# Antibody Fv edits against a Terrabacteria guanylate cyclase domain-containing protein

Target, a guanylate cyclase domain-containing protein from the Terrabacteria group (possibly a single domain of it): MQTELPTGTVTFLFTDVEESTRLLAELGTAEYAEALQGHRVVIRAALATHGGSEVDTQGDAFFCAFASARAAVACAETVQSSLAAGPIRVRIGIHTGEALVVDHHYVGID

Starting Fv, numbered sequentially along each chain: VH: DVQLQESGPSLVKPSQTLSLTCSVTGDSISSREWSWIRKFPGNRLEYMGYVNEGGGAYYNPSLKSRISITRDTSKNQYYLDLNSVTTEDTATYYCANIKLSYWGQGTLVTVSA VL: DIVLTQSPATLSVTPGNSVSLSCRASQSLTIYFHWYQQKSHESPRLLIKYAKKLESGIPSRFRGRGRGTRFRLSINSVETEDFGMYFCQQNLISPWTFGGGTKLEIK

Predicted complex (target, then binder):
Amino acid sequence: MQTELPTGTVTFLFTDVEESTRLLAELGTAEYAEALQGHRVVIRAALATHGGSEVDTQGDAFFCAFASARAAVACAETVQSSLAAGPIRVRIGIHTGEALVVDHHYVGID
Amino acid sequence: DVQLQESGPSLVKPSQTLSLTCSVTGDSISSREWSWIRKFPGNRLEYMGYVNEGGGAYYNPSLKSRISITRDTSKNQYYLDLNSVTTEDTATYYCANIKLSYWGQGTLVTVSA
Amino acid sequence: DIVLTQSPATLSVTPGNSVSLSCRASQSLTIYFHWYQQKSHESPRLLIKYAKKLESGIPSRFRGRGRGTRFRLSINSVETEDFGMYFCQQNLISPWTFGGGTKLEIK
């Protein structure tokens, strides 16, 4: 399920895979690609559960938007608990700011 | 050399709280995540939950209202409390690390009047 | 919840022969899939992690393959120490779940 991008005061959630170079060397290219695919499933499931919008995904990093900070924090907790047993761990950053949507993209954000 | 050992009562009455201890040697419990798993009669395994490095716990939703997993870092132990047990909670209980590569020996807990 | 269906429930084999066990997932797991062995009166032992990677100390006669929704565990030239229960497990989507097991027994 996909939600419309929130406007006004928006809370952003960013993810980045920890130690990706070491993991790639340890797992090899094919297995690392599969592990990344799994971690994307986890993050997208958490977004659906907590009402977040996937703004962009580049490589092993997610950029997501939430209408409330509480929802973003709950989503971050769900992501971290879901990934704890797997090979992929992520760093998560959360930031609240004012954002404008033009043609389905955020403009002038931090 | 990591070792885990479960301890606690082998018999618990219905409606009481099942309380188990996992003692860990060869590693600090504050540096990893630690799990509880149970095996019912008939070979069905259930992942119950885990406690993380910071002491936060995560639970199988089917148990959420009854389960507590806690730890004592000074004793290098972590604990399972399962409230309001019924005969359906009769199982062998295991402690393990989160990746399930180290397991305790298991302890059979029977819930019977 | 993600359901893991193991087949067959029981597999009888003469030592020295080879066997293959199956586990099917109700949705794609990619490689968040693992195999465990449990012999009588013992705790489960991790055999294979991430579908194909042999855990340290596990004999090379064990081999995992598959991805997505269909996984197999092969044992080449079964030894008497291999008899017992085999469980598959997923840890992609909470709650993390196990299959119902395959009993490997002597023929």

All structures were modeled, and every effect on binding is a prediction drawn from them rather than a measurement.

## Heavy Y50S

Heavy Y50S was computed to be about flat for binding against the starting sequence, which remained the parent. In CDR-H2, the tyrosine had hydrogen-bonded to the backbone of target S81 and rested against S81 and A84. Serine made no lasting contact, and heavy Y58 also left S81. Meanwhile, heavy K99 reached target A85 and light Y32 gained a hydrogen bond to the backbone of target H39. Either those gains offset the loss or the ring had contributed little.

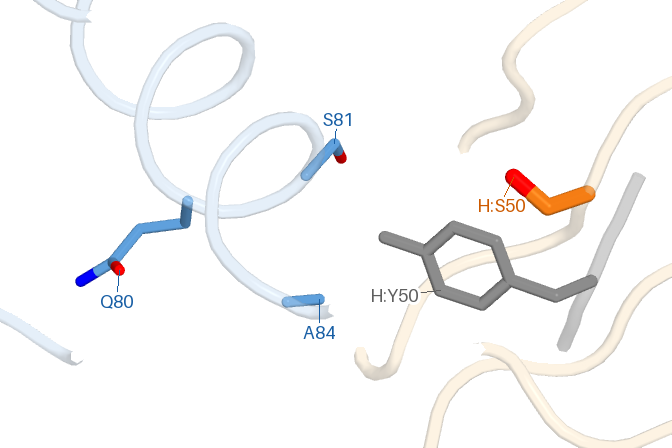
Heavy Y50S beside target Q80, S81 and A84, with the old side chain in gray, the new one in orange and target residues in blue. The close-ups each come from a single predicted structure, whose polar contacts are dashed; the discussion ignores those that don't recur across predictions.

## Heavy Y50E

With heavy Y50E, predicted affinity worsened sharply, and the edit was dropped. The mutant could not be placed reliably on the target, so no new contacts could be compared with the tyrosine's at S81 and A84. Since serine had been tolerated, losing the ring was unlikely to be the whole cause. More plausibly, a carboxylate was costly to bury against these uncharged residues.

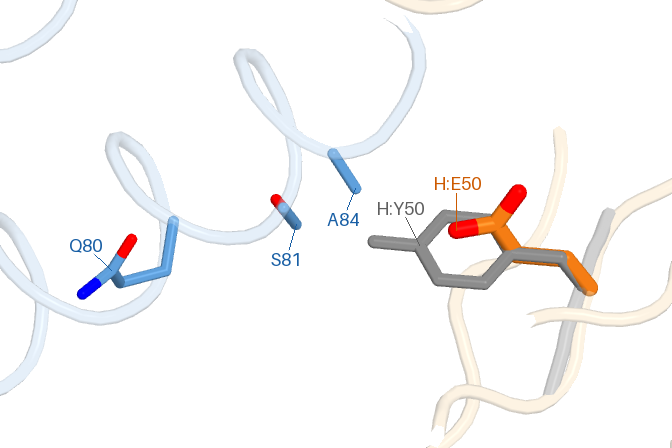
Heavy Y50E laid onto the parent's pose, with target Q80, S81 and A84.

## Light K53R

The light K53R mutant was a stronger predicted binder than the parent sequence. This CDR-L2 lysine had only grazed target E26. Arginine hydrogen-bonded to the backbone of target E26 and L27 and formed a salt bridge with E31. The charge was unchanged, so the gain probably came from the guanidinium group, whose reach and spread of donors can serve backbone carbonyls and a carboxylate at once. The mutant became the parent sequence.

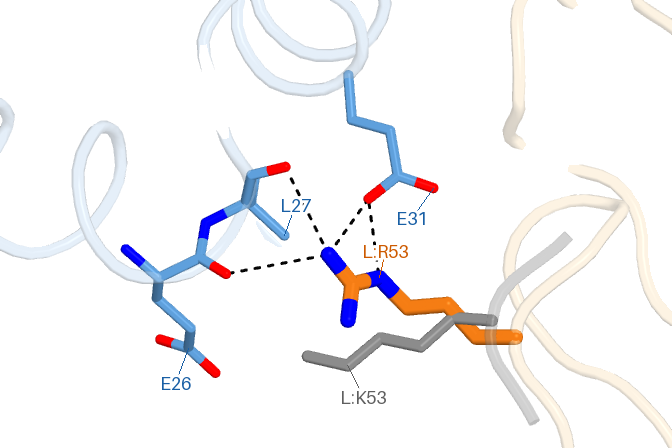
Light K53R with target E26, L27 and E31.

## Light S94V

The modeled grip of light S94V was about as tight as before, and serine stayed. The CDR-L3 serine had made no persistent contact, whereas valine lay against target S81 and S82 and hydrogen-bonded to S82 through its own backbone. Light L92 also reached target V42, but heavy K99 lost its bond to the backbone of target G86. The changes may have cancelled out.

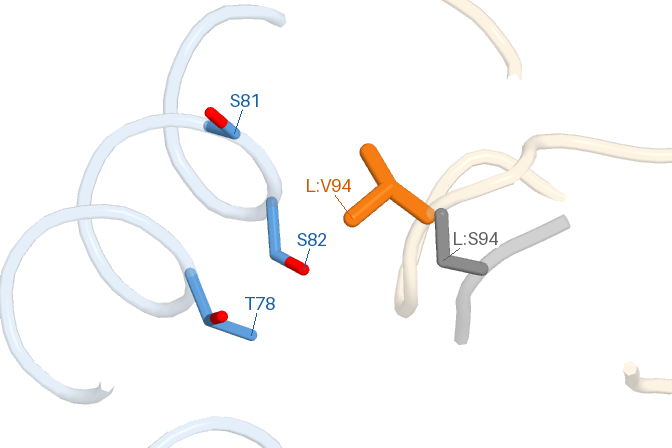
Light S94V with target T78, S81 and S82.

## Light L92F

Against the target, light L92F made for a much worse predicted binder and was set aside. The CDR-L3 leucine had sat against the target helix at G38 and V41. Phenylalanine kept that footing and added V42, but light T30 came away from target E34 and Q37, and heavy K99 lost its bond to G86. The larger, rigid ring may have propped the Fv away from the helix, disturbing the fit well beyond the edited position.

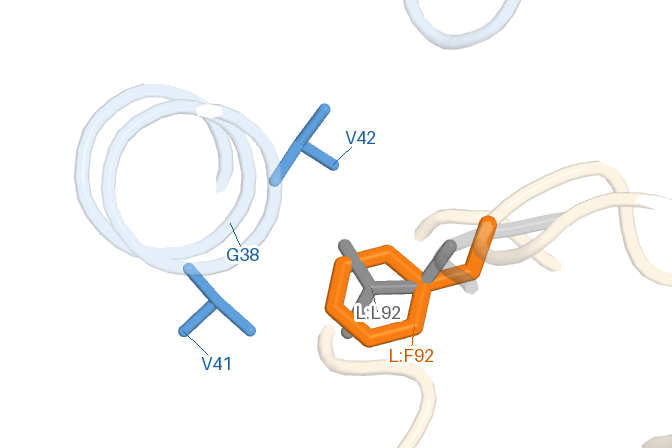
Light L92F with target G38, V41 and V42.

## Light Y32G

Light Y32G made predicted binding far weaker, and the tyrosine was retained. From CDR-L1 it had hydrogen-bonded to the backbone of target A35 and spanned both the helix at A35 and G38 and the loop at G86 and P87. With glycine, no dependable arrangement of the complex emerged. Small target residues leave room for a broad ring, which likely served as an anchor here. Glycine may also have loosened CDR-L1 itself.

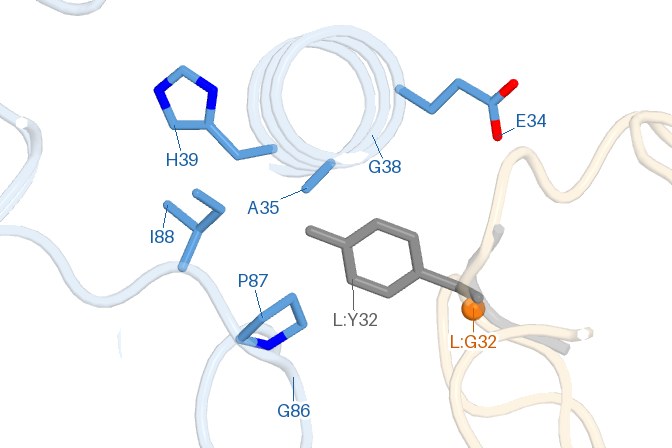
Light Y32G with target E34, A35, G38, H39, G86, P87 and I88.

## Heavy E33R

Computed against the parent sequence, heavy E33R was strongly negative for binding and was not kept. The CDR-H1 glutamate had formed a salt bridge with target R89. Arginine touched target A84 but brought a positive charge close to R89, and heavy K99 lost its bond to G86. Turning an attraction into a repulsion was the likeliest cause of the drop.

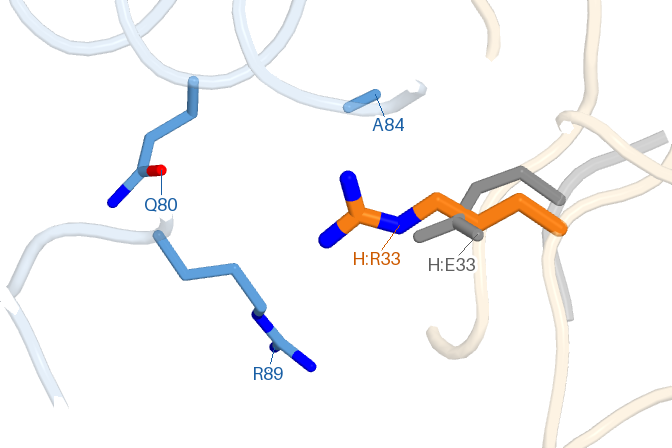
Heavy E33R with target Q80, A84 and R89.

## Heavy Y58F

With heavy Y58F, predicted affinity was roughly maintained, and the parent sequence stood. Tyrosine and phenylalanine both leaned on target S81 from CDR-H2, with no other contact changing. The hydroxyl therefore appeared dispensable.

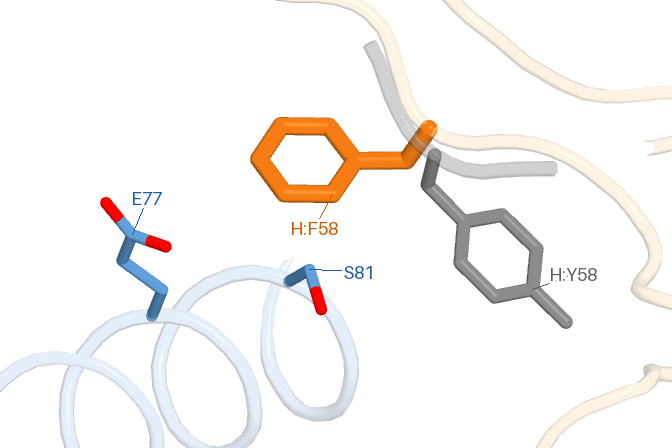
Heavy Y58F with target E77 and S81.

## Heavy K99N

The heavy K99N mutant was a weaker predicted binder than the parent, so lysine stayed. In the parent, this CDR-H3 residue had hydrogen-bonded to the backbone of target A85 and G86, just past the end of a helix. Asparagine only brushed A85. Light N91 lost its contact with A85 as well, although light L92 gained target V42. Backbone carbonyls at a helix end suit a positively charged donor, and the neutral asparagine was probably also too short to reach them.

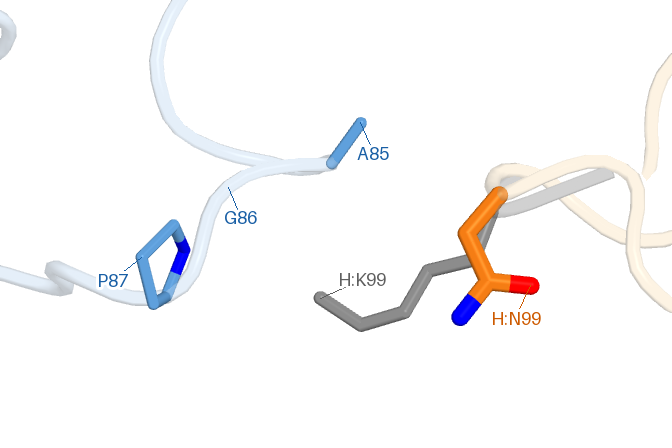
Heavy K99N with target A85, G86 and P87.

## Heavy I98Y

The predicted grip of heavy I98Y was far looser than before, and the edit was discarded. The CDR-H3 isoleucine had nestled against target A84 and A85, while the mutant yielded no trustworthy bound structure. Alanines offer a close, nonpolar surface, and there was probably no room for a long aromatic side chain between them and the Fv.

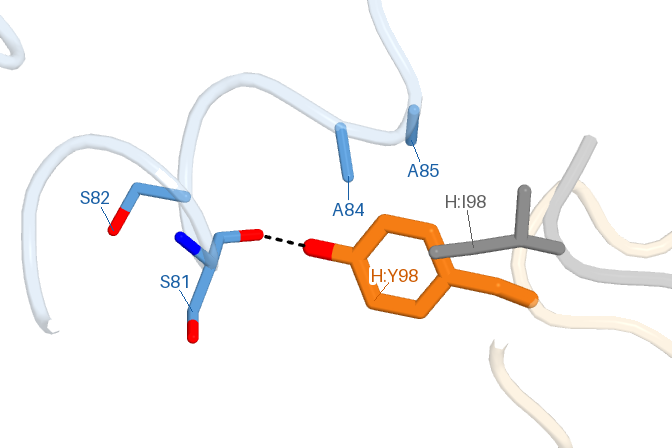
Heavy I98Y with target S81, S82, A84 and A85.

## Light T30G

Light T30G made for an essentially unchanged binder in the predictions and was not carried forward. The CDR-L1 threonine had hydrogen-bonded to the backbone of target E34 and touched Q37, whereas glycine merely skimmed E34. However, the backbone of light I31 picked up a hydrogen bond to E34, and light Y50 reached target L27. Those contacts may have compensated. The result also suggested that losing the T30 contacts did not by itself explain the drop with light L92F.

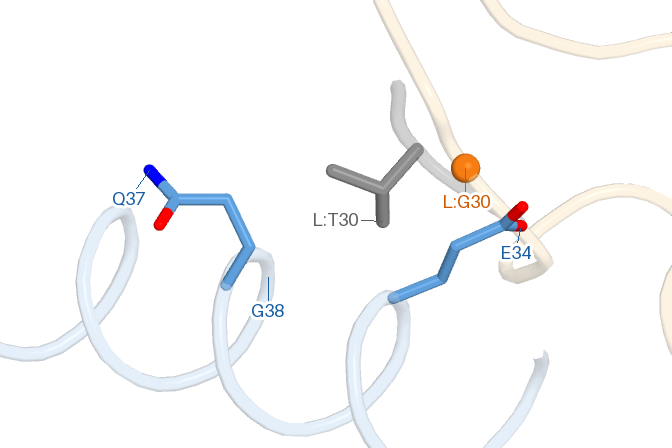
Light T30G with target E34, Q37 and G38.

## Light I93M

Light I93M made predicted binding stronger. The CDR-L3 isoleucine had hardly reached target V41 and A45, while methionine settled against V42 and A45. Its longer, unbranched and flexible side chain probably let it follow this nonpolar face of the helix without displacing its neighbors. The mutant, carrying light K53R+I93M, became the parent sequence.

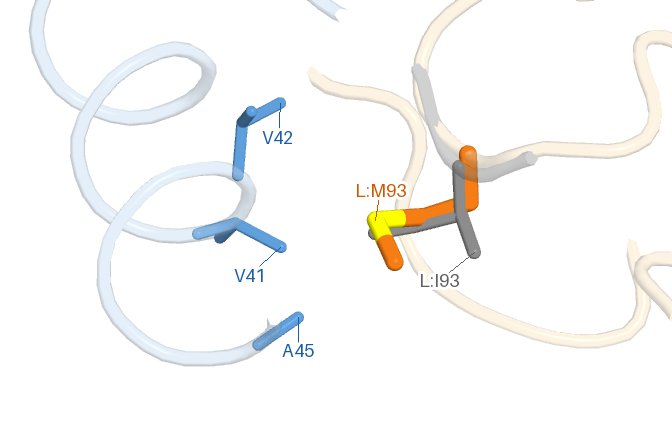
Light I93M with target V41, V42 and A45.

## Light Y50L

Light Y50L was computed to be positive for binding and joined the parent sequence. Both tyrosine and leucine contacted target P87 from CDR-L2, so the local contacts did not explain the gain. The differences appeared in CDR-L1, where light T30 reached target G38 and light I31 reached target E31. The smaller leucine may have kept the nonpolar contact with proline while letting that loop sit closer.

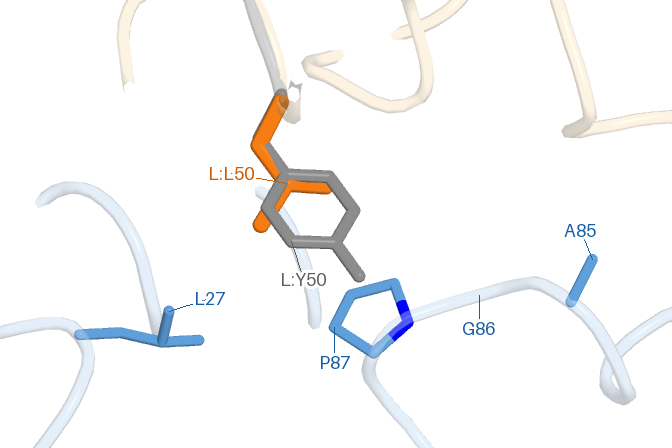
Light Y50L with target L27, A85, G86 and P87.

## Heavy G54S

With heavy G54S, computed affinity held about level, and glycine remained. Neither residue at this CDR-H2 position made sustained contact with the target, so the added hydroxyl apparently had no partner there.

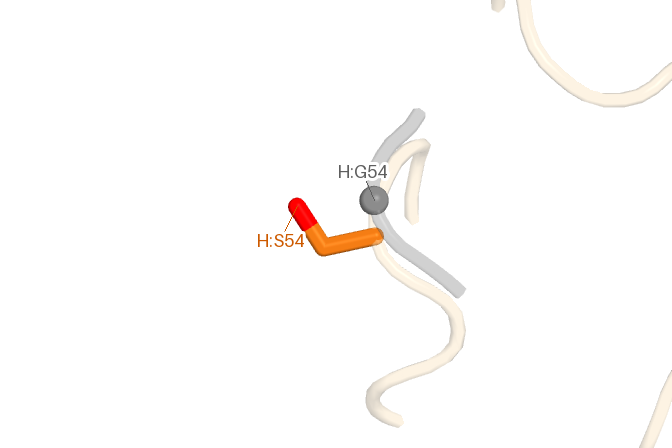
Heavy G54S, with no target residue close enough to be drawn.

## Heavy I98V

The heavy I98V mutant differed little from the parent in predicted binding and was not adopted. Valine kept the isoleucine's contacts with target A84 and A85, and heavy K99 additionally lay against A85. Together with heavy I98Y, this suggested that the position could spare a carbon but could not take a bulky ring.

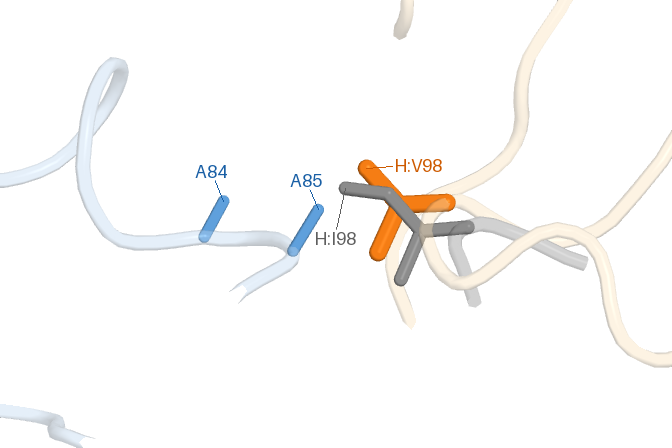
Heavy I98V with target A84 and A85.

## The resulting design

The best design carried light Y50L+K53R+I93M with an unchanged heavy chain. It was predicted to bind far better than the starting Fv, and its interface was modeled with confidence.

Final sequence: VH: DVQLQESGPSLVKPSQTLSLTCSVTGDSISSREWSWIRKFPGNRLEYMGYVNEGGGAYYNPSLKSRISITRDTSKNQYYLDLNSVTTEDTATYYCANIKLSYWGQGTLVTVSA VL: DIVLTQSPATLSVTPGNSVSLSCRASQSLTIYFHWYQQKSHESPRLLIKLAKRLESGIPSRFRGRGRGTRFRLSINSVETEDFGMYFCQQNLMSPWTFGGGTKLEIK

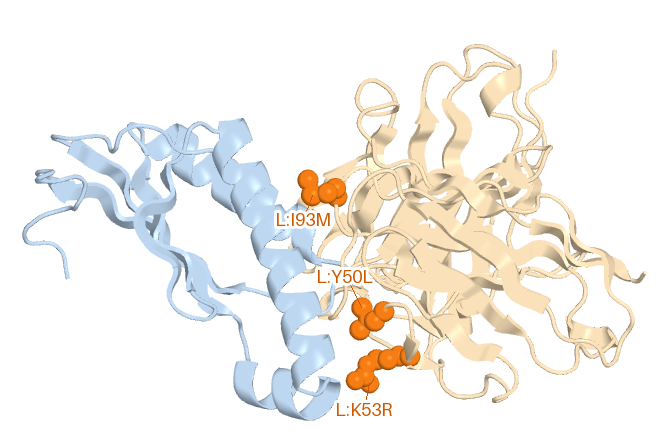
The whole final complex, with the target in pale blue, the binder in pale orange and the side chains that differ from the start as orange spheres.

## What the target wanted from a binder

The predictions favored keeping a close fit over the target's small residues. That meant tyrosine at light 32 across A35, G38, G86 and P87, leucine at light 92 against G38, and isoleucine or valine at heavy 98 against A84 and A85. They also favored an acid at heavy 33 facing target R89, and a long, positive donor at heavy 99 for the backbone of A85 and G86.

The predicted gains came from arginine at light 53 for target E26, L27 and E31, flexible methionine at light 93 for V42 and A45, and leucine at light 50 beside P87. Light I31, R67, N91 and W96 also contacted the target but were never varied, so their importance remained untested.

Light 30, light 94, heavy 54 and heavy 58 tolerated the edits tried without clear benefit, as did heavy 50 with serine. The predictions argued against aromatic bulk at light 92 or heavy 98, stripping the side chain from light 32, a short neutral residue at heavy 99, an acid at heavy 50, and a positive charge facing target R89.